# Mutating a minibinder against a DUF4123 domain

The starting design is a 65-residue helical minibinder, and its target is a DUF4123 domain-containing protein from Enterobacterales.

Target sequence: MNRLNKIDLPTDQKEASALIKEYLFGSVSLFMSEDVTVVRPEFGASCSTYAVIDAMYKPDISIFLDAYDTEWECLWKGESQEHFELFAPYIVKVTPDTQFSEWLLESGWGKEWGIYLRSYLPLSKLTHHLRKFNQIYNEIDERWVMFRYYAPVTVKTFIPFMSASDFAEFTDGITQIISEDPEQRRLLVI

Starting design: GKRRKWLDVDEESDEEGVQSILEDLVYYFQQQFPSLEAFLDHYPEVRDHEPELVRMLREQWEASQ

The binder's N-terminal loop runs along a target strand, pairing with the backbone of Gln135 and Tyr137. Its first helix lies across the target's Trp76, Phe84, Phe87 and Met146, while its fourth helix meets the target's His83 and Phe84.

All structures and changes in binding described here come from computation, not measurement. Each mutant is built on and compared with the reference, the best design so far.

## L22A+V46Y

The calculation disfavors L22A+V46Y. In helix 1, alanine keeps little of Leu22's packing against target Phe84. In helix 3, Tyr46 reaches further than valine, resting on target Leu86 and Phe87 and hydrogen-bonding to the His83 backbone. Lost nonpolar contact may outweigh that gain, but either mutation could be responsible.

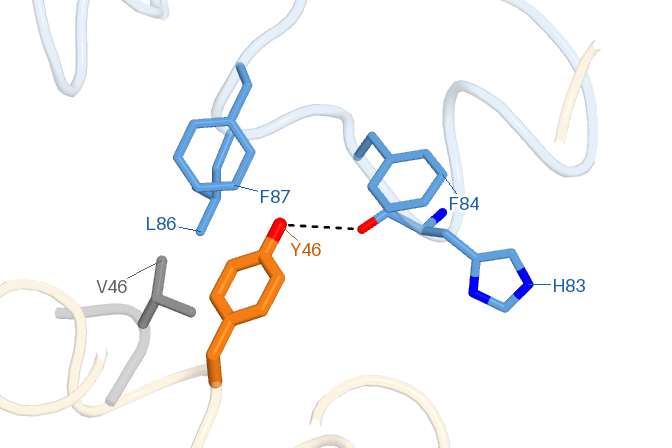
V46Y beside target His83, Phe84, Leu86 and Phe87, with the old side chain gray, the new one orange and target residues blue. Each close-up shows one of several predicted models, with close polar atoms joined by dashes; the text goes by what most predictions agree on, which may be fewer bonds.

## D8Y

D8Y leaves the prediction about the same. Aspartate and tyrosine both lie against target Lys132, suggesting that this loop position does not depend on a negative charge.

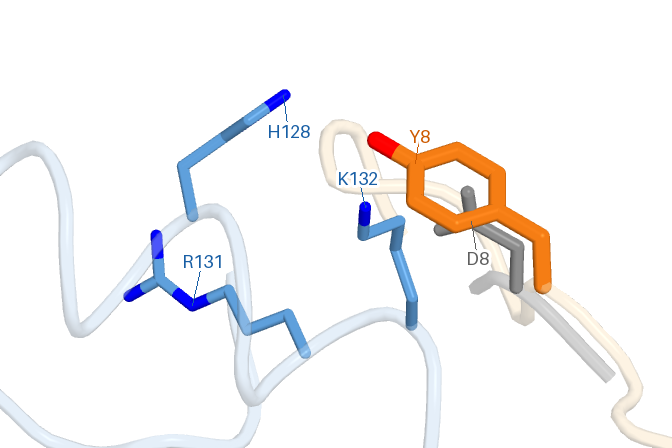
D8Y with target His128, Arg131 and Lys132.

## E23R+L25E

E23R+L25E is strongly disfavored, and no reliable bound structure emerges. In the reference's helix 1, Glu23 only grazes target Arg143, whereas Leu25 sits against target Met56, Phe84 and Phe87. Burying a carboxylate among those greasy side chains is the likelier problem, although Arg23 could also repel the target's arginine.

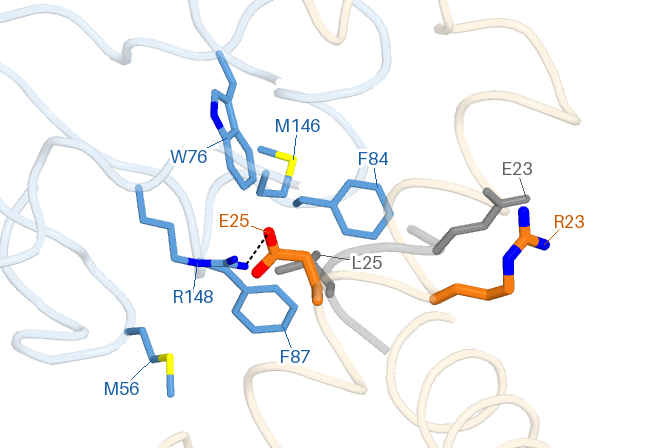
L25E and E23R with target Met56, Trp76, Phe84, Phe87 and Met146.

## L53H

L53H is also disfavored by a wide margin. Leu53, in helix 4, lies against target Phe84. Histidine gives that up and hydrogen-bonds to the side chain and backbone of target His83. The new bonds apparently cannot pay for replacing leucine with a polar ring beside an aromatic surface.

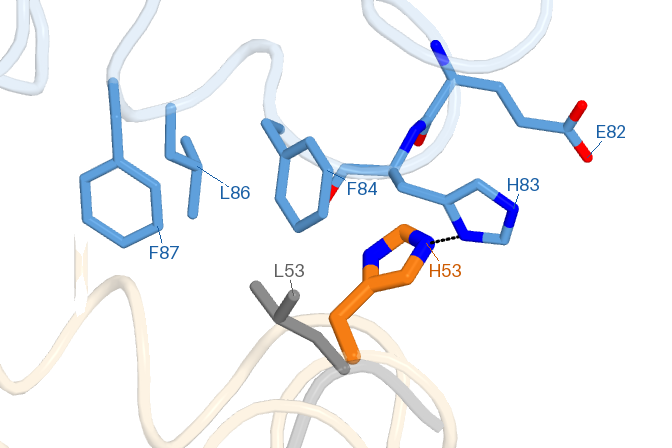
L53H with target His83, Phe84, Leu86 and Phe87.

## D10N+S20M

The calculation is largely indifferent to D10N+S20M. In the loop, Asn10 trades aspartate's salt bridge with target Lys77 for a backbone hydrogen bond, and rests on target His128 and Arg131. In helix 1, Met20 packs against target Gln135, where serine made a hydrogen bond. These exchanges may simply balance.

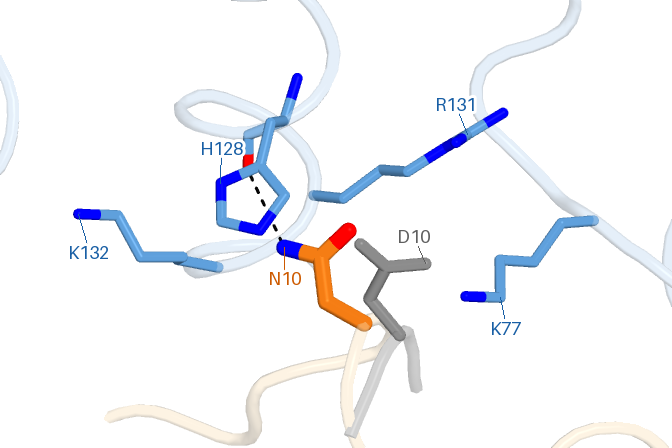
D10N with target Lys77, His128, Arg131 and Lys132.

## M56N

M56N is disfavored. The binder's Met56, in helix 4, leans on target His83 and Phe84, while the shorter, polar asparagine keeps no lasting contact. Nonpolar reach seems to matter here.

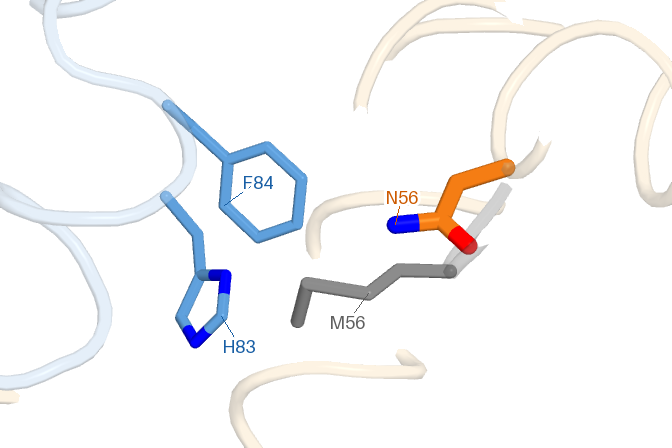
M56N with target His83 and Phe84.

## W6V+L53H

The calculation heavily disfavors W6V+L53H and cannot place the binder with confidence. Valine is much smaller than the loop's Trp6, which covers target Phe133, Ile136, Phe147 and Met162. However, L53H is already very costly alone, so valine's share is uncertain.

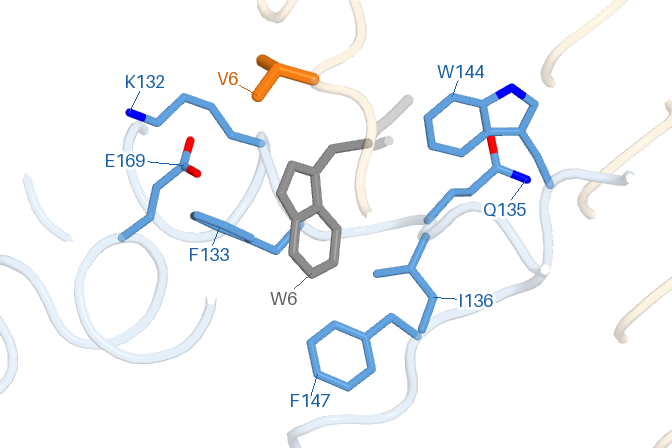
W6V with target Phe133, Ile136 and Phe147.

## L36F+E45K

L36F+E45K is favored and becomes the reference. In helix 3, Glu45 has no stable target contact, but Lys45 forms a salt bridge with target Asp60. Position 36, in helix 2, stays off the interface with either side chain. The charge pair is a plausible explanation, though Phe36 could help through the binder's own fold.

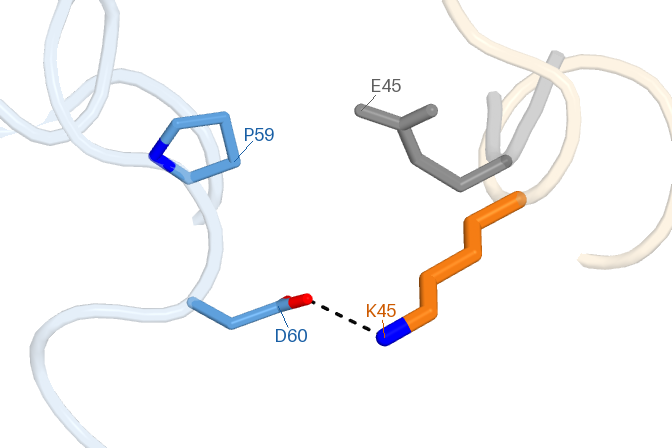
E45K with target Pro59 and Asp60.

## D14N+E16K+V18D+L53I

D14N+E16K+V18D+L53I is disfavored by the calculation. In helix 1, Asn14 removes a negative charge near target Glu79, and Lys16 loses glutamate's faint touch on target Trp144. Asp18 gains hydrogen bonds to target Ser80 and His83, but puts a new charge by Glu79 and gives up valine's contact with Phe84. In helix 4, Ile53 meets target Phe87 instead of Phe84. Uncovering Phe84 may be the cost, though no mutation is isolated.

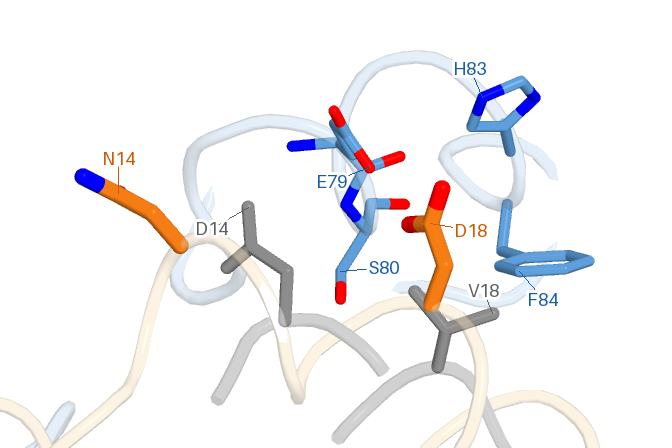
V18D and D14N with target Glu79, Ser80, His83 and Phe84.

## I21L

I21L is neither favored nor disfavored. Leucine keeps isoleucine's contacts from helix 1 to target Trp76, Phe84 and Met146, and adds Ser80. The site appears to accept either aliphatic shape.

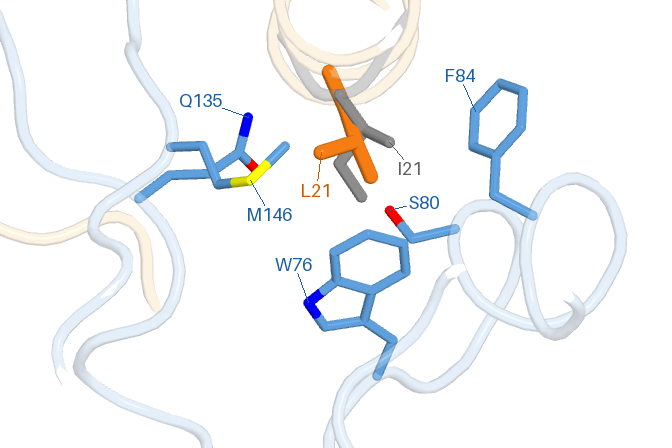
I21L with target Trp76, Ser80, Phe84 and Met146.

## W6F+V9E+I21V+D24A

The calculation favors W6F+V9E+I21V+D24A, and all four mutations enter the reference. In the loop, Phe6 keeps tryptophan's nonpolar partners and also touches target Asp166 and Glu169. Glu9 hydrogen-bonds to target His128, where valine only brushed Lys77.

In helix 1, Val21 stays on target Trp76 and Phe84 but leaves Met146. Ala24 rests on target Gln135 and Val145, giving up aspartate's salt bridge with Arg143 and hydrogen bond to the Met146 backbone. Smaller side chains may let the binder settle more comfortably, but the credit belongs to the group.

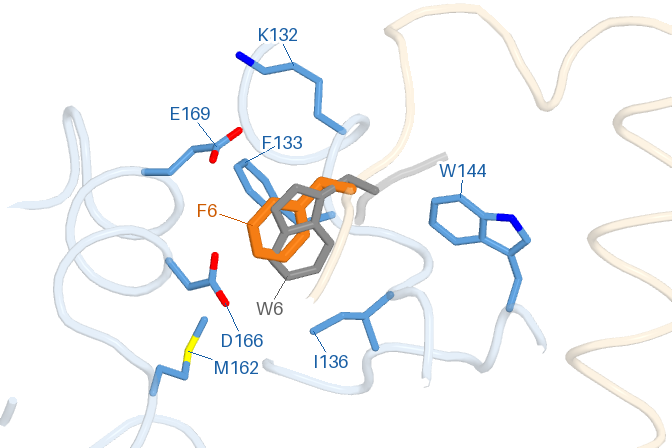
W6F with target Phe133, Ile136, Met162, Asp166 and Glu169.

## E12L

E12L is favored and is carried forward. Glu12, in the loop, hydrogen-bonds to target Asn134, while leucine has no persistent partner, so its own contacts do not explain the gain. The effect may be indirect: binder Glu9 takes over the bond to Asn134, and binder Leu7 regains the backbone pairing with target Gln135 that the previous mutant lost.

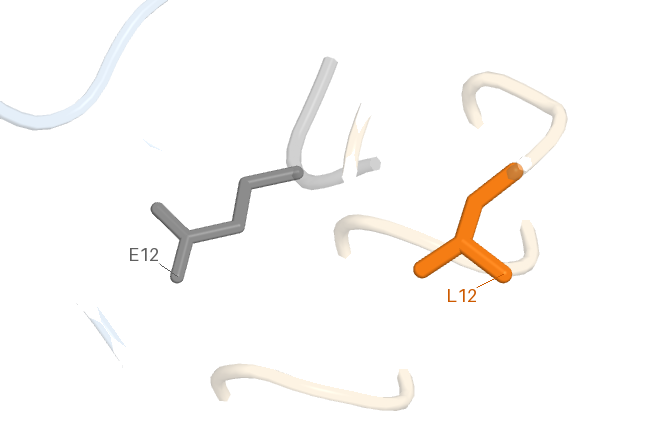
E12L, with the old binder laid onto the new pose and no target residue near enough to draw.

## L7F+E9A+V21T+L25W

L7F+E9A+V21T+L25W is sharply disfavored. In the loop, Phe7 keeps leucine's contacts with target Gln135 and Trp144, but Ala9 loses the hydrogen bond to Asn134. In helix 1, Thr21 brings a hydroxyl to the site by target Trp76 and Phe84. Trp25 reaches target Met56 and Arg148 but loses leucine's contact with Phe84. Extra bulk and polarity in this nonpolar patch are plausible causes, though the effects cannot be separated.

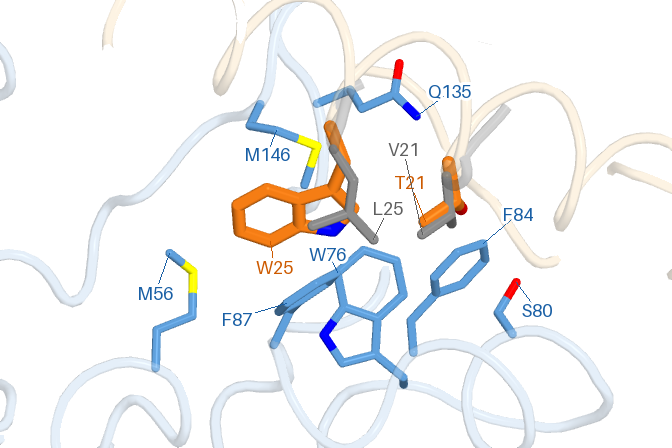
L25W and V21T with target Met56, Trp76, Phe84, Phe87 and Met146.

## R3W+R4K+K5Q+E23D

R3W+R4K+K5Q+E23D makes little difference to the calculation. The loop's two arginines have no firm contacts, and Trp3 and Lys4 only skim the target near Tyr137. Gln5 keeps the backbone pairing with target Tyr137 and adds contact with Trp144, while Asp23 in helix 1 keeps its backbone bond to target Arg143. Main-chain bonds survive many substitutions, which probably explains the tolerance.

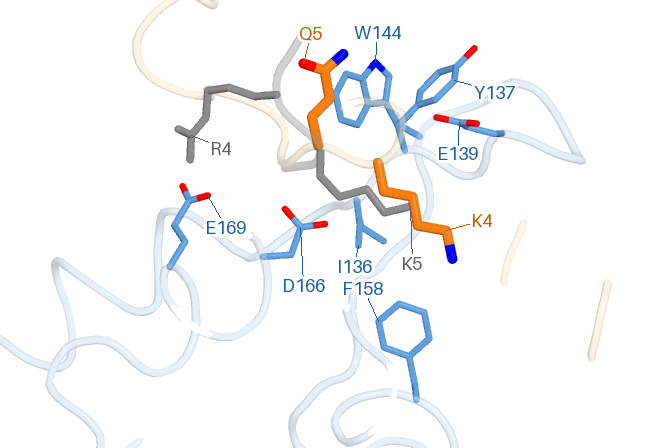
K5Q and R4K with target Ile136, Tyr137, Glu139 and Trp144.

## A24S

With A24S, the prediction is essentially unchanged. Serine keeps alanine's contact from helix 1 to target Gln135 and adds Val145, but its hydroxyl finds no hydrogen bond on the target. Either small residue seems to fit.

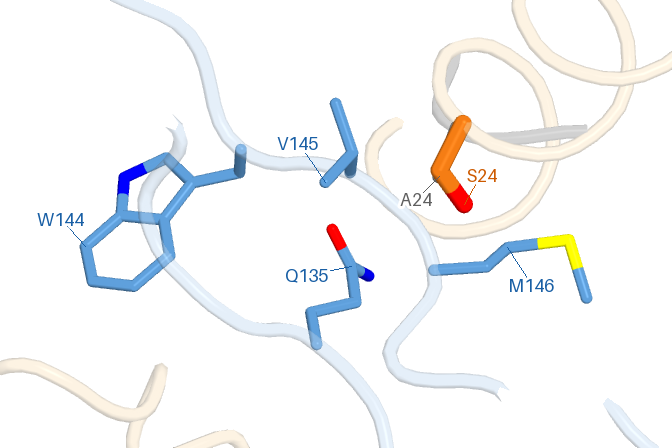
A24S with target Gln135, Trp144, Val145 and Met146.

## The final design

The best design overall carries W6F+V9E+E12L+I21V+D24A+L36F+E45K. The calculation favors it strongly over the start and models its interface with confidence.

Final design: GKRRKFLDEDELSDEEGVQSVLEALVYYFQQQFPSFEAFLDHYPKVRDHEPELVRMLREQWEASQ

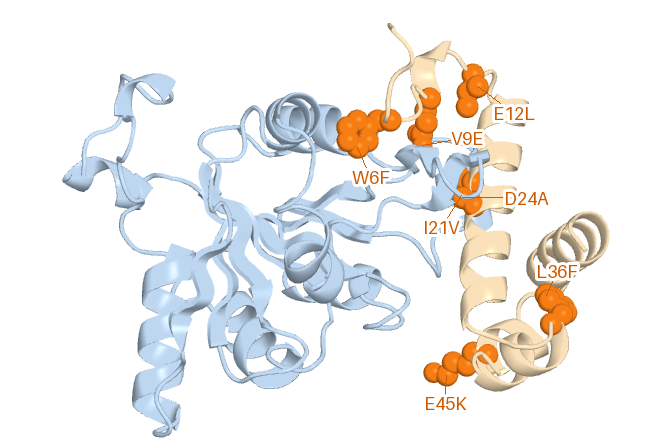
The final complex, with the target pale blue, the binder pale orange and side chains that differ from the start as orange spheres.

## What this target wants from a binder

Above all, the predictions favor nonpolar cover for the target's Trp76, Phe84 and Phe87. The binder supplies it with medium-sized aliphatic residues at 18, 21, 22 and 25, together with Leu53 and Met56, while its Tyr28 and Phe29 cover the target's Met56. Polar replacements at binder positions 53 and 56 are disfavored even on their own. Charge at 18 or 25, alanine at 22, threonine at 21 and tryptophan at 25 also look best avoided, though each appears only in combination.

Along the target's strand, the favored designs keep an aromatic ring at binder position 6 and backbone pairing through positions 5 and 7. The best also has a small residue at 24, glutamate at 9 facing target Asn134, and leucine at 12. Binder positions 3, 4 and 8 appear permissive. Lys45 belongs to a favored pair, but its salt bridge to target Asp60 is absent from the final model. Throughout, the predictions do not favor mutants that gain hydrogen bonds while giving up packing on target Phe84.